The binder, an antibody Fv, covers a largely helical surface of a FaeA/PapI family transcriptional regulator from Enterobacteriaceae. Leucines, methionines and a cysteine form a nonpolar patch there, with glutamates along its edge.

Target sequence: MTSLFNMIDANRDNLSNSSGSILQGKMHTVLMVVCGAGEEGLTTREIAELSDMSVYAARNWLLKLEEEGHIYKSSRPRNTTWHVILR

Starting Fv: VH: QVQLVQSGAEVRKPGASVKVSCKASGDNFRNYFISWVRQAPGQGLEWMGSIFGLYDFQAYAQKFQGRVTITADESTSTAYMELSSLRSEDTAIYYCARSKSLYGGPESWGKGTLVTVSS VL: DIQMTQSPSTLSASIGDRVTITCRASEGIRNYLAWYQQKPGKAPKLLIYKASTLQSGAPSRFSGSGSGTDFTLTISSLQPDDFATYYCQQNYLFPLTFGGGTKLEIK

Folding the sequences together gives this model.
Amino acid sequence: MTSLFNMIDANRDNLSNSSGSILQGKMHTVLMVVCGAGEEGLTTREIAELSDMSVYAARNWLLKLEEEGHIYKSSRPRNTTWHVILR
Amino acid sequence: QVQLVQSGAEVRKPGASVKVSCKASGDNFRNYFISWVRQAPGQGLEWMGSIFGLYDFQAYAQKFQGRVTITADESTSTAYMELSSLRSEDTAIYYCARSKSLYGGPESWGKGTLVTVSS
Amino acid sequence: DIQMTQSPSTLSASIGDRVTITCRASEGIRNYLAWYQQKPGKAPKLLIYKASTLQSGAPSRFSGSGSGTDFTLTISSLQPDDFATYYCQQNYLFPLTFGGGTKLEIK
Repeated sequence: MTSLFNMIDANRDNLSNSSGSILQGKMHTVLMVVCGAGEEGLTTREIAELSDMSVYAARNWLLKLEEEGHIYKSSRPRNTTWHVILR
Repeated sequence: QVQLVQSGAEVRKPGASVKVSCKASGDNFRNYFISWVRQAPGQGLEWMGSIFGLYDFQAYAQKFQGRVTITADESTSTAYMELSSLRSEDTAIYYCARSKSLYGGPESWGKGTLVTVSS
Repeated sequence: DIQMTQSPSTLSASIGDRVTITCRASEGIRNYLAWYQQKPGKAPKLLIYKASTLQSGAPSRFSGSGSGTDFTLTISSLQPDDFATYYCQQNYLFPLTFGGGTKLEIK
């Protein structure tokens, strides 16, 4: 079992974001991976690999996290990267 | 240049617990990873766990799961590592380290805290 | 867990030598590999991250290469300040495992 599963287990309790929403399950996992990216960010494919899910599933979670104000994407011509919104 | 100031050396008996602190200078403590790495005398480095304060998410090496708790106090810019059910094999220097990302590795390290476990 | 195997465990070399230290991962880690230098009684110091990116302030005689499973740290011309123990660490998947270290000694 990989260390990502240990991280997921440690956060099985629900988390509140700044708007009071509760992050659960796979959405929480994807957010944790983006937080690990730092200033360089990660592409959707990298996040899918690190989250152990399809690129399609990862993209859907990323769009939802963006809509909820947790992450943003960089405006790059060829390699969109995702970044956590720091507060 | 960020400084990480760790609490002083500790001596404990087997079965006890120890809590080591790591105070960071500067702002925005919650936006960095704090990792705990230990080194037994004459041995290599061993990652124990990490915390990211913004979302209070934590990861631990499975070897320490159930015995280690890593926490962070944003108001004092201080991270803590508590290790319970101590054994003689837990005698080591415990380092905290700060990084901007997990995938780039820590760029700042504390000086270490010696924890000695002896009967 | 991803095991990191460093070789050699001990290396003797002379000032001016070109030194190569290797690190092998038990499974692919892309380029998420860091190199650290540690002197006795001191905390580790980051030298290289992402396999080949030199950390700010690290001497240019240090370089890193590799991807996937096989990685090297090279010191182009060994200086007295370089006698230390060197560790690799993968930071691709938790747990963020270290190699066993390579002690670089004066010949």

All structures and binding outcomes here come from a prediction model, not from measurement. Numbering is sequential along each chain rather than by an antibody scheme. Binder residues are marked heavy or light, and unmarked residues are the target's. Each candidate is compared with its parent, the best design so far.

## Candidate 1

Heavy Phe33 to Trp with heavy Gln58 to Thr is predicted to be helpful. The tryptophan keeps the old contacts with target Cys35 and Gly36, reaches Met32 and hydrogen bonds to the Cys35 backbone. Heavy Thr58 only grazes the target, so the larger indole, with its NH donor, is the likelier contributor, though neither is tested alone. Both carry forward.

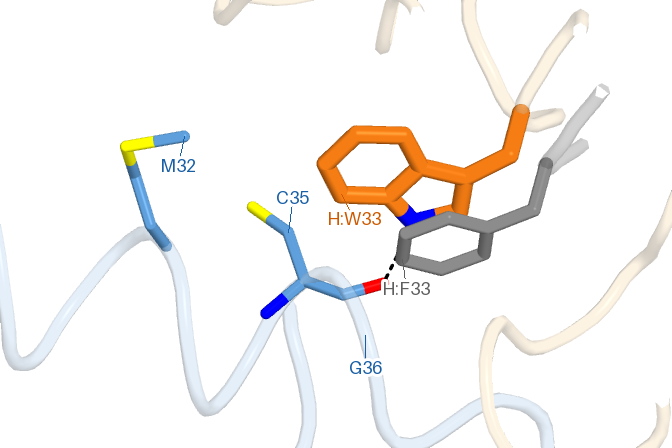
Heavy Phe33 (gray) to Trp (orange), with target Met32, Cys35 and Gly36 (blue). Only one of the repeated predictions is pictured each time, with dashes for its possible hydrogen bonds; some don't hold up in repeat predictions, and the text doesn't count them.

## Candidate 2

Combining heavy Thr58 to Asp, heavy Ser101 to Asn and heavy Tyr103 to Gln ranks lower. The tyrosine lies against Leu4, Gly36, Ala37 and Leu50, whereas glutamine keeps only Leu50. Asparagine touches Ala37 but loses serine's hydrogen bond to the Gly36 backbone. The binder shifts, plausibly for want of the broad aromatic ring.

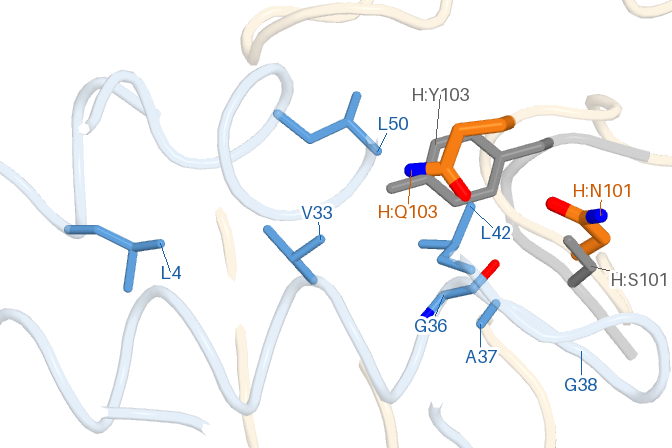
Heavy Tyr103 to Gln and heavy Ser101 to Asn, with target Leu4, Gly36, Ala37 and Leu50.

## Candidate 3

Heavy Asn31 to Tyr, heavy Tyr55 to His and light Tyr32 to Phe give a large predicted loss. Heavy Tyr55 rests on Leu31, Cys35 and His70 and hydrogen bonds to His70; the smaller histidine meets Leu15 instead. Since heavy Tyr31 retains Leu86 and light Phe32 gains Leu50, suspicion falls on heavy position 55.

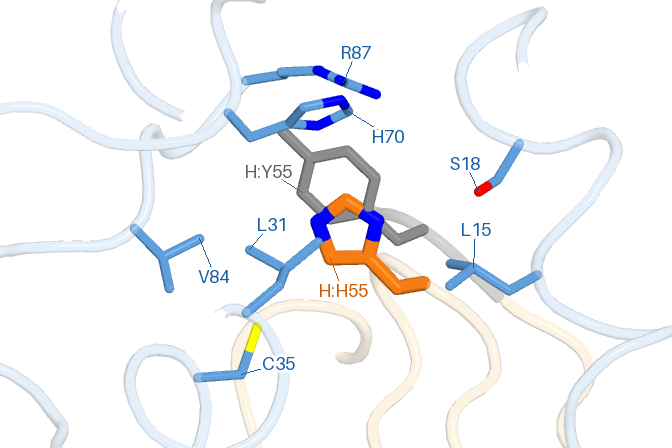
Heavy Tyr55 to His, with target Leu15, Leu31, Cys35 and His70.

## Candidate 4

With heavy Tyr55 to Arg, heavy Leu102 to Ser and light Phe94 to Tyr, predicted affinity decreases sharply. Arginine still hydrogen bonds to His70 but loses the ring's packing, which suggests that the bond alone is insufficient. Heavy Ser102 keeps the backbone hydrogen bond to Gly36 without leucine's packing, light Tyr94 exchanges Ile8 for Met7, and the binder moves.

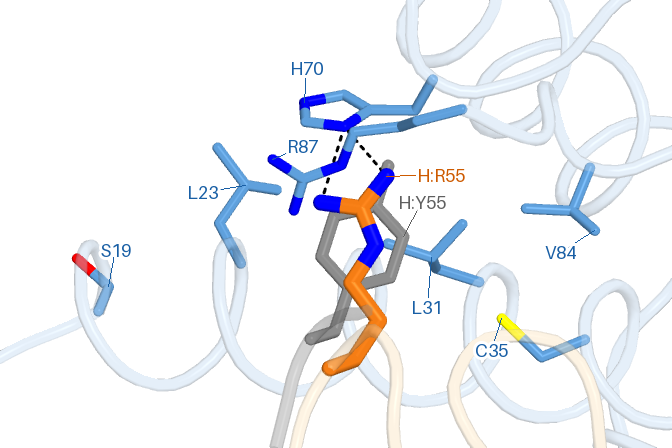
Heavy Tyr55 to Arg, with target Leu31, Cys35 and His70.

## Candidate 5

Heavy Phe57 to Asp plus light Tyr92 to Ala is predicted to be harmful. The phenylalanine spans Leu23, His28, Leu31, Met32 and Cys35. In an altered pose, aspartate hydrogen bonds to His28 and touches Met32 but loses the rest; a carboxylate probably suits this greasy patch poorly. The alanine also gives up most contact with Leu50.

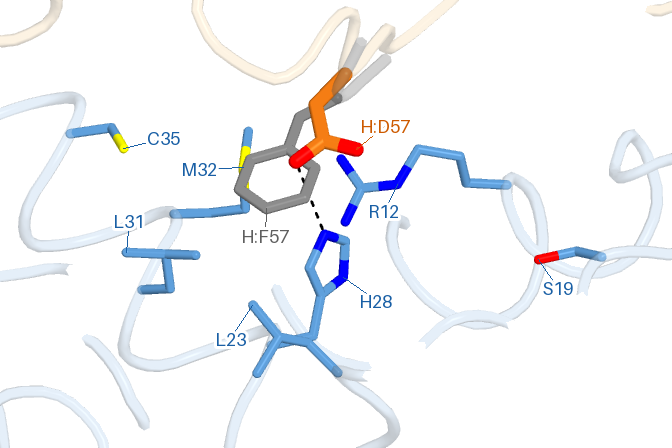
Heavy Phe57 to Asp, with target His28, Leu31, Met32 and Cys35.

## Candidate 6

Heavy Ser101 to Ala with light Tyr92 to Arg is predicted to be harmless, ranking about level with the parent. Alanine cannot make serine's hydrogen bond to Gly36, while arginine trades packing on Leu50 for a hydrogen bond to the Glu49 backbone. The effects may be small or may cancel. The parent stays.

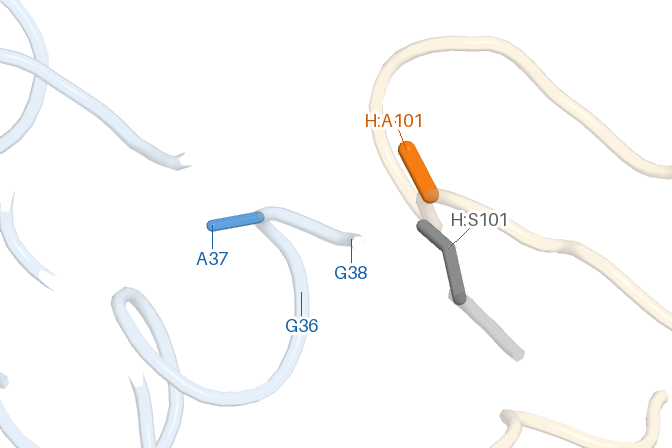
Heavy Ser101 to Ala, with target Gly36, Ala37 and Gly38.

## Candidate 7

Heavy Phe57 to Ser, heavy Ser101 to Met and heavy Tyr103 to Asn make the design much less likely to bind, by the model. Heavy Ser57 merely brushes Met32, heavy Asn103 holds only Leu50, and heavy Met101 lacks the bond to Gly36. The binder shifts, and small polar groups seem unable to replace the rings' nonpolar surface.

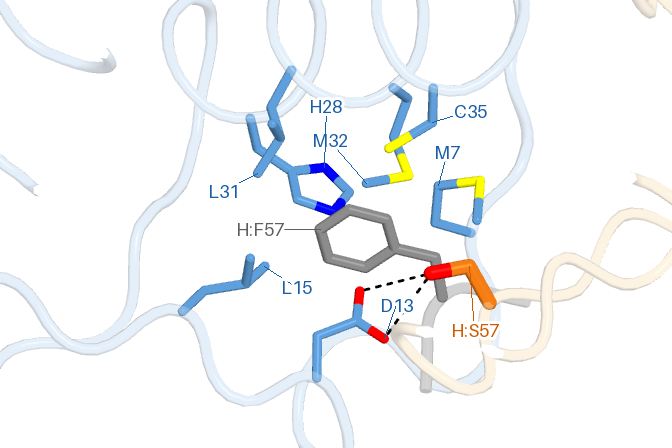
Heavy Phe57 to Ser, with target His28, Leu31, Met32 and Cys35.

## Candidate 8

Heavy Leu102 to Ile, light Arg30 to Gly and light Tyr92 to Arg yield a predicted gain. Isoleucine preserves both the packing and the backbone bond at Gly36. Glycine removes a salt bridge to Glu49, while light Arg92 gives up Leu50 and bonds to the Glu49 backbone. These exchanges do not clearly explain the gain. All three substitutions enter the parent.

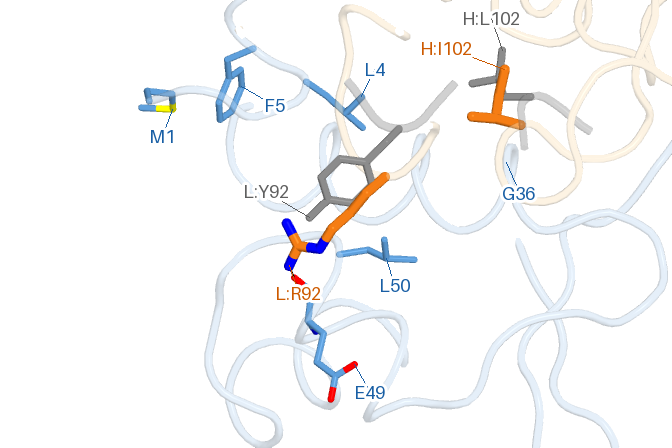
Light Tyr92 to Arg and heavy Leu102 to Ile, with target Gly36, Glu49 and Leu50.

## Candidate 9

After heavy Phe52 to Asp, heavy Phe57 to Tyr and heavy Ser101 to Asn, the design ranks lower. The aspartate scarcely reaches Cys35, and the tyrosine meets Phe5 but keeps only Met32 of its old partners. As the binder moves, heavy Trp33 loses Met32 and Cys35. A new hydrogen bond from heavy Asn101 to Glu40 apparently cannot compensate.

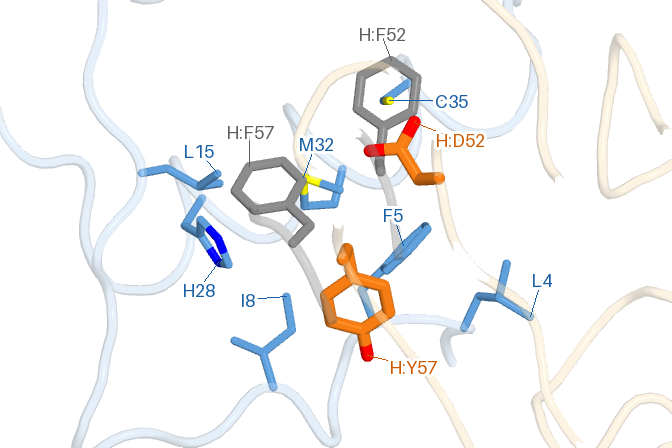
Heavy Phe57 to Tyr and heavy Phe52 to Asp, with target Phe5, Met32 and Cys35.

## Candidate 10

Heavy Leu54 to Asp with light Phe94 to Val is predicted to be very harmful. Aspartate gains Leu86 and a hydrogen bond to the Arg87 backbone, but valine swaps Met7 for Phe5. In the changed pose, heavy Trp33 no longer packs against Met32, nor heavy Tyr55 against His70. Either substitution could be displacing those rings.

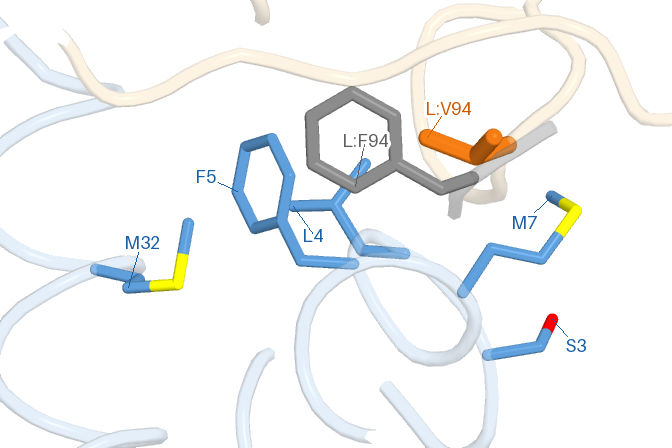
Light Phe94 to Val, with target Leu4, Phe5 and Met7.

## Candidate 11

Heavy Thr58 to Ile and heavy Ile102 to Leu leave predicted affinity about unchanged. Heavy Ile58 adds packing and a backbone hydrogen bond with Asn11, to no evident benefit. Leucine engages Gly36 just as isoleucine does, so either seems acceptable there. Neither substitution is kept.

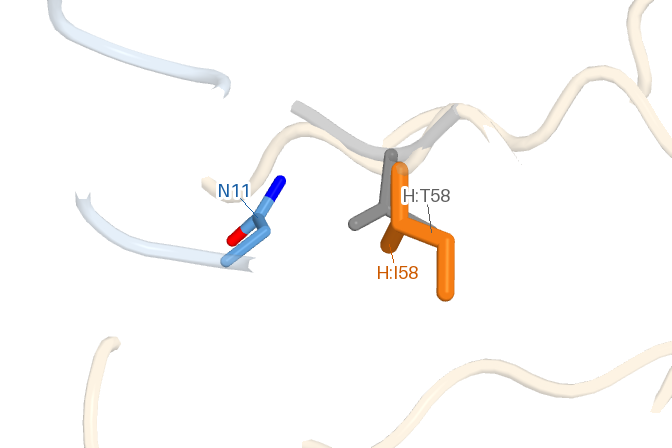
Heavy Thr58 to Ile, with target Asn11.

## Candidate 12

The combination of heavy Asn31 to Leu, heavy Tyr55 to Thr and light Leu93 to Tyr ranks far lower. Threonine makes no lasting contact, and the repositioned binder loses the packing of heavy Trp33 on Met32 and heavy Phe57 on His28. Heavy Leu31 gains Glu39 and light Tyr93 reaches Met1 and Ser3, but these peripheral contacts seem a poor trade for the ring.

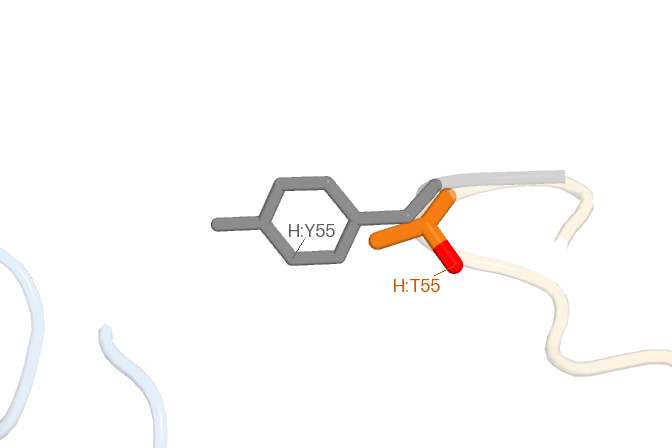
Heavy Tyr55 to Thr, with the old binder laid onto the new pose and no target residue near enough to draw.

## Candidate 13

With heavy Ala59 to Leu, heavy Lys100 to Glu and heavy Ser101 to Ala, predicted affinity increases. Leucine reaches Met7, Ile8 and Met32, where alanine hardly touches Met7. Glutamate forfeits lysine's salt bridge to Glu39 and brings like charges together, yet lies against Gly38 and Glu39 and bonds to the latter's backbone.

Heavy Ala101 drops the bond to Gly36 as heavy Tyr103 gains one through its backbone, and light Arg92 loses its bond to Glu49. The added nonpolar packing is a plausible cause of the gain, but it is not isolated. This candidate becomes the parent.

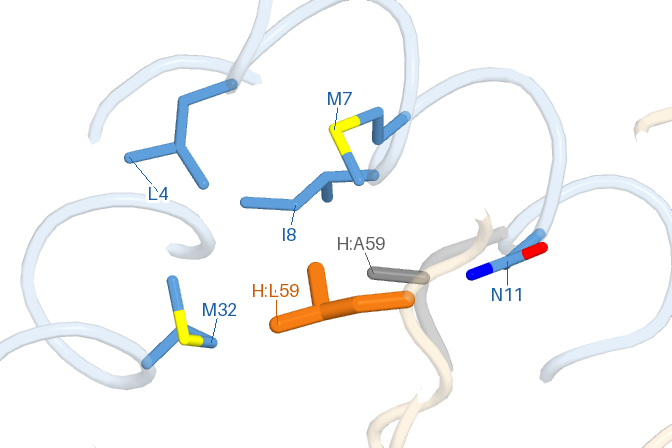
Heavy Ala59 to Leu, with target Met7, Ile8 and Met32.

## Candidate 14

Heavy Phe57 to Trp, light Tyr32 to His and light Arg92 to Pro bring a large predicted loss. The new tryptophan exchanges His28 for Leu15, the binder shifts, and heavy Trp33 loses Cys35 and Gly36. Contacts at the two light positions change little. The bulkier ring may crowd the interface, or proline may distort its loop.

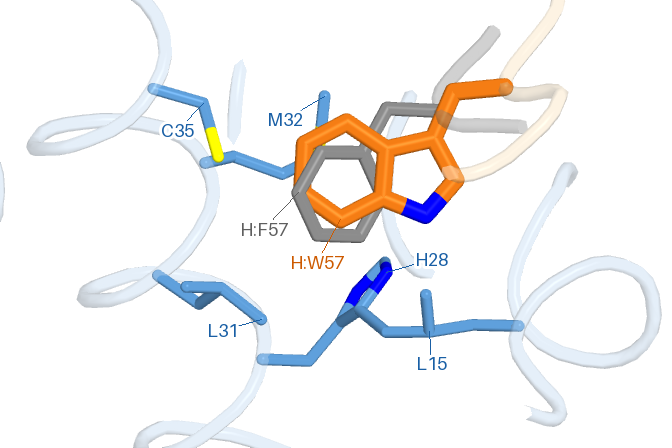
Heavy Phe57 to Trp, with target Leu15, His28, Met32 and Cys35.

## Candidate 15

Heavy Asp56 to Glu, heavy Glu100 to Ser and light Arg92 to Ser leave the design less likely to bind, by the model. Heavy Ser100 loses the packing along Gly38 and Glu39 and the bond to the Glu39 backbone, perhaps because it is too short. The other two positions make little or no contact either way. The parent stays.

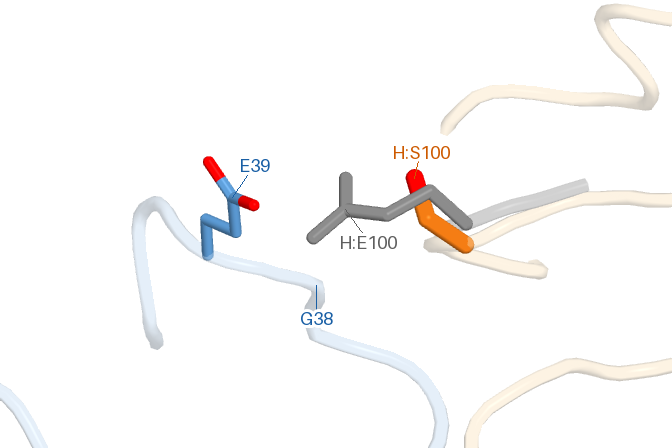
Heavy Glu100 to Ser, with target Gly38 and Glu39.

## What the predictions favor

Candidate 13 is the best overall and ranks far higher than the start. It also carries the substitutions of candidates 1 and 8.

Final Fv: VH: QVQLVQSGAEVRKPGASVKVSCKASGDNFRNYWISWVRQAPGQGLEWMGSIFGLYDFTLYAQKFQGRVTITADESTSTAYMELSSLRSEDTAIYYCARSEAIYGGPESWGKGTLVTVSS VL: DIQMTQSPSTLSASIGDRVTITCRASEGIGNYLAWYQQKPGKAPKLLIYKASTLQSGAPSRFSGSGSGTDFTLTISSLQPDDFATYYCQQNRLFPLTFGGGTKLEIK

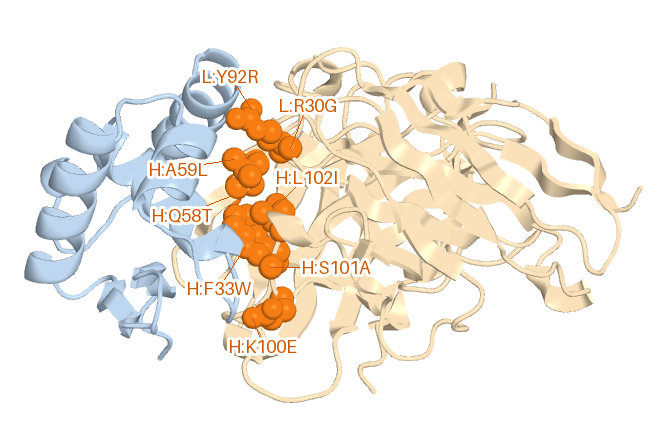
The final complex, with the target pale blue, the binder pale orange and side chains that differ from the start as orange spheres.

The predictions favor an aromatic cluster over target Leu31, Met32 and Cys35, made of heavy Trp33, heavy Phe52, heavy Tyr55 and heavy Phe57. The tryptophan adds a hydrogen bond to the Cys35 backbone, and the tyrosine one to His70. Every candidate replacing heavy Tyr55 or heavy Phe57 ranks lower, even with another ring, although other substitutions always come along.

Around this cluster, the model prefers nonpolar heavy Leu59 and light Phe94 against Met7, leucine or isoleucine at heavy position 102 on Gly36, and heavy Tyr103 spanning Gly36 and Leu50. At the acidic edge, heavy Glu100 reaching the Glu39 backbone appears suitable, while the salt bridges to Glu39 and Glu49 seem dispensable. The predictions argue against small or charged replacements for the central rings, and against peripheral contacts gained at the cost of moving those rings off Met32 and Cys35.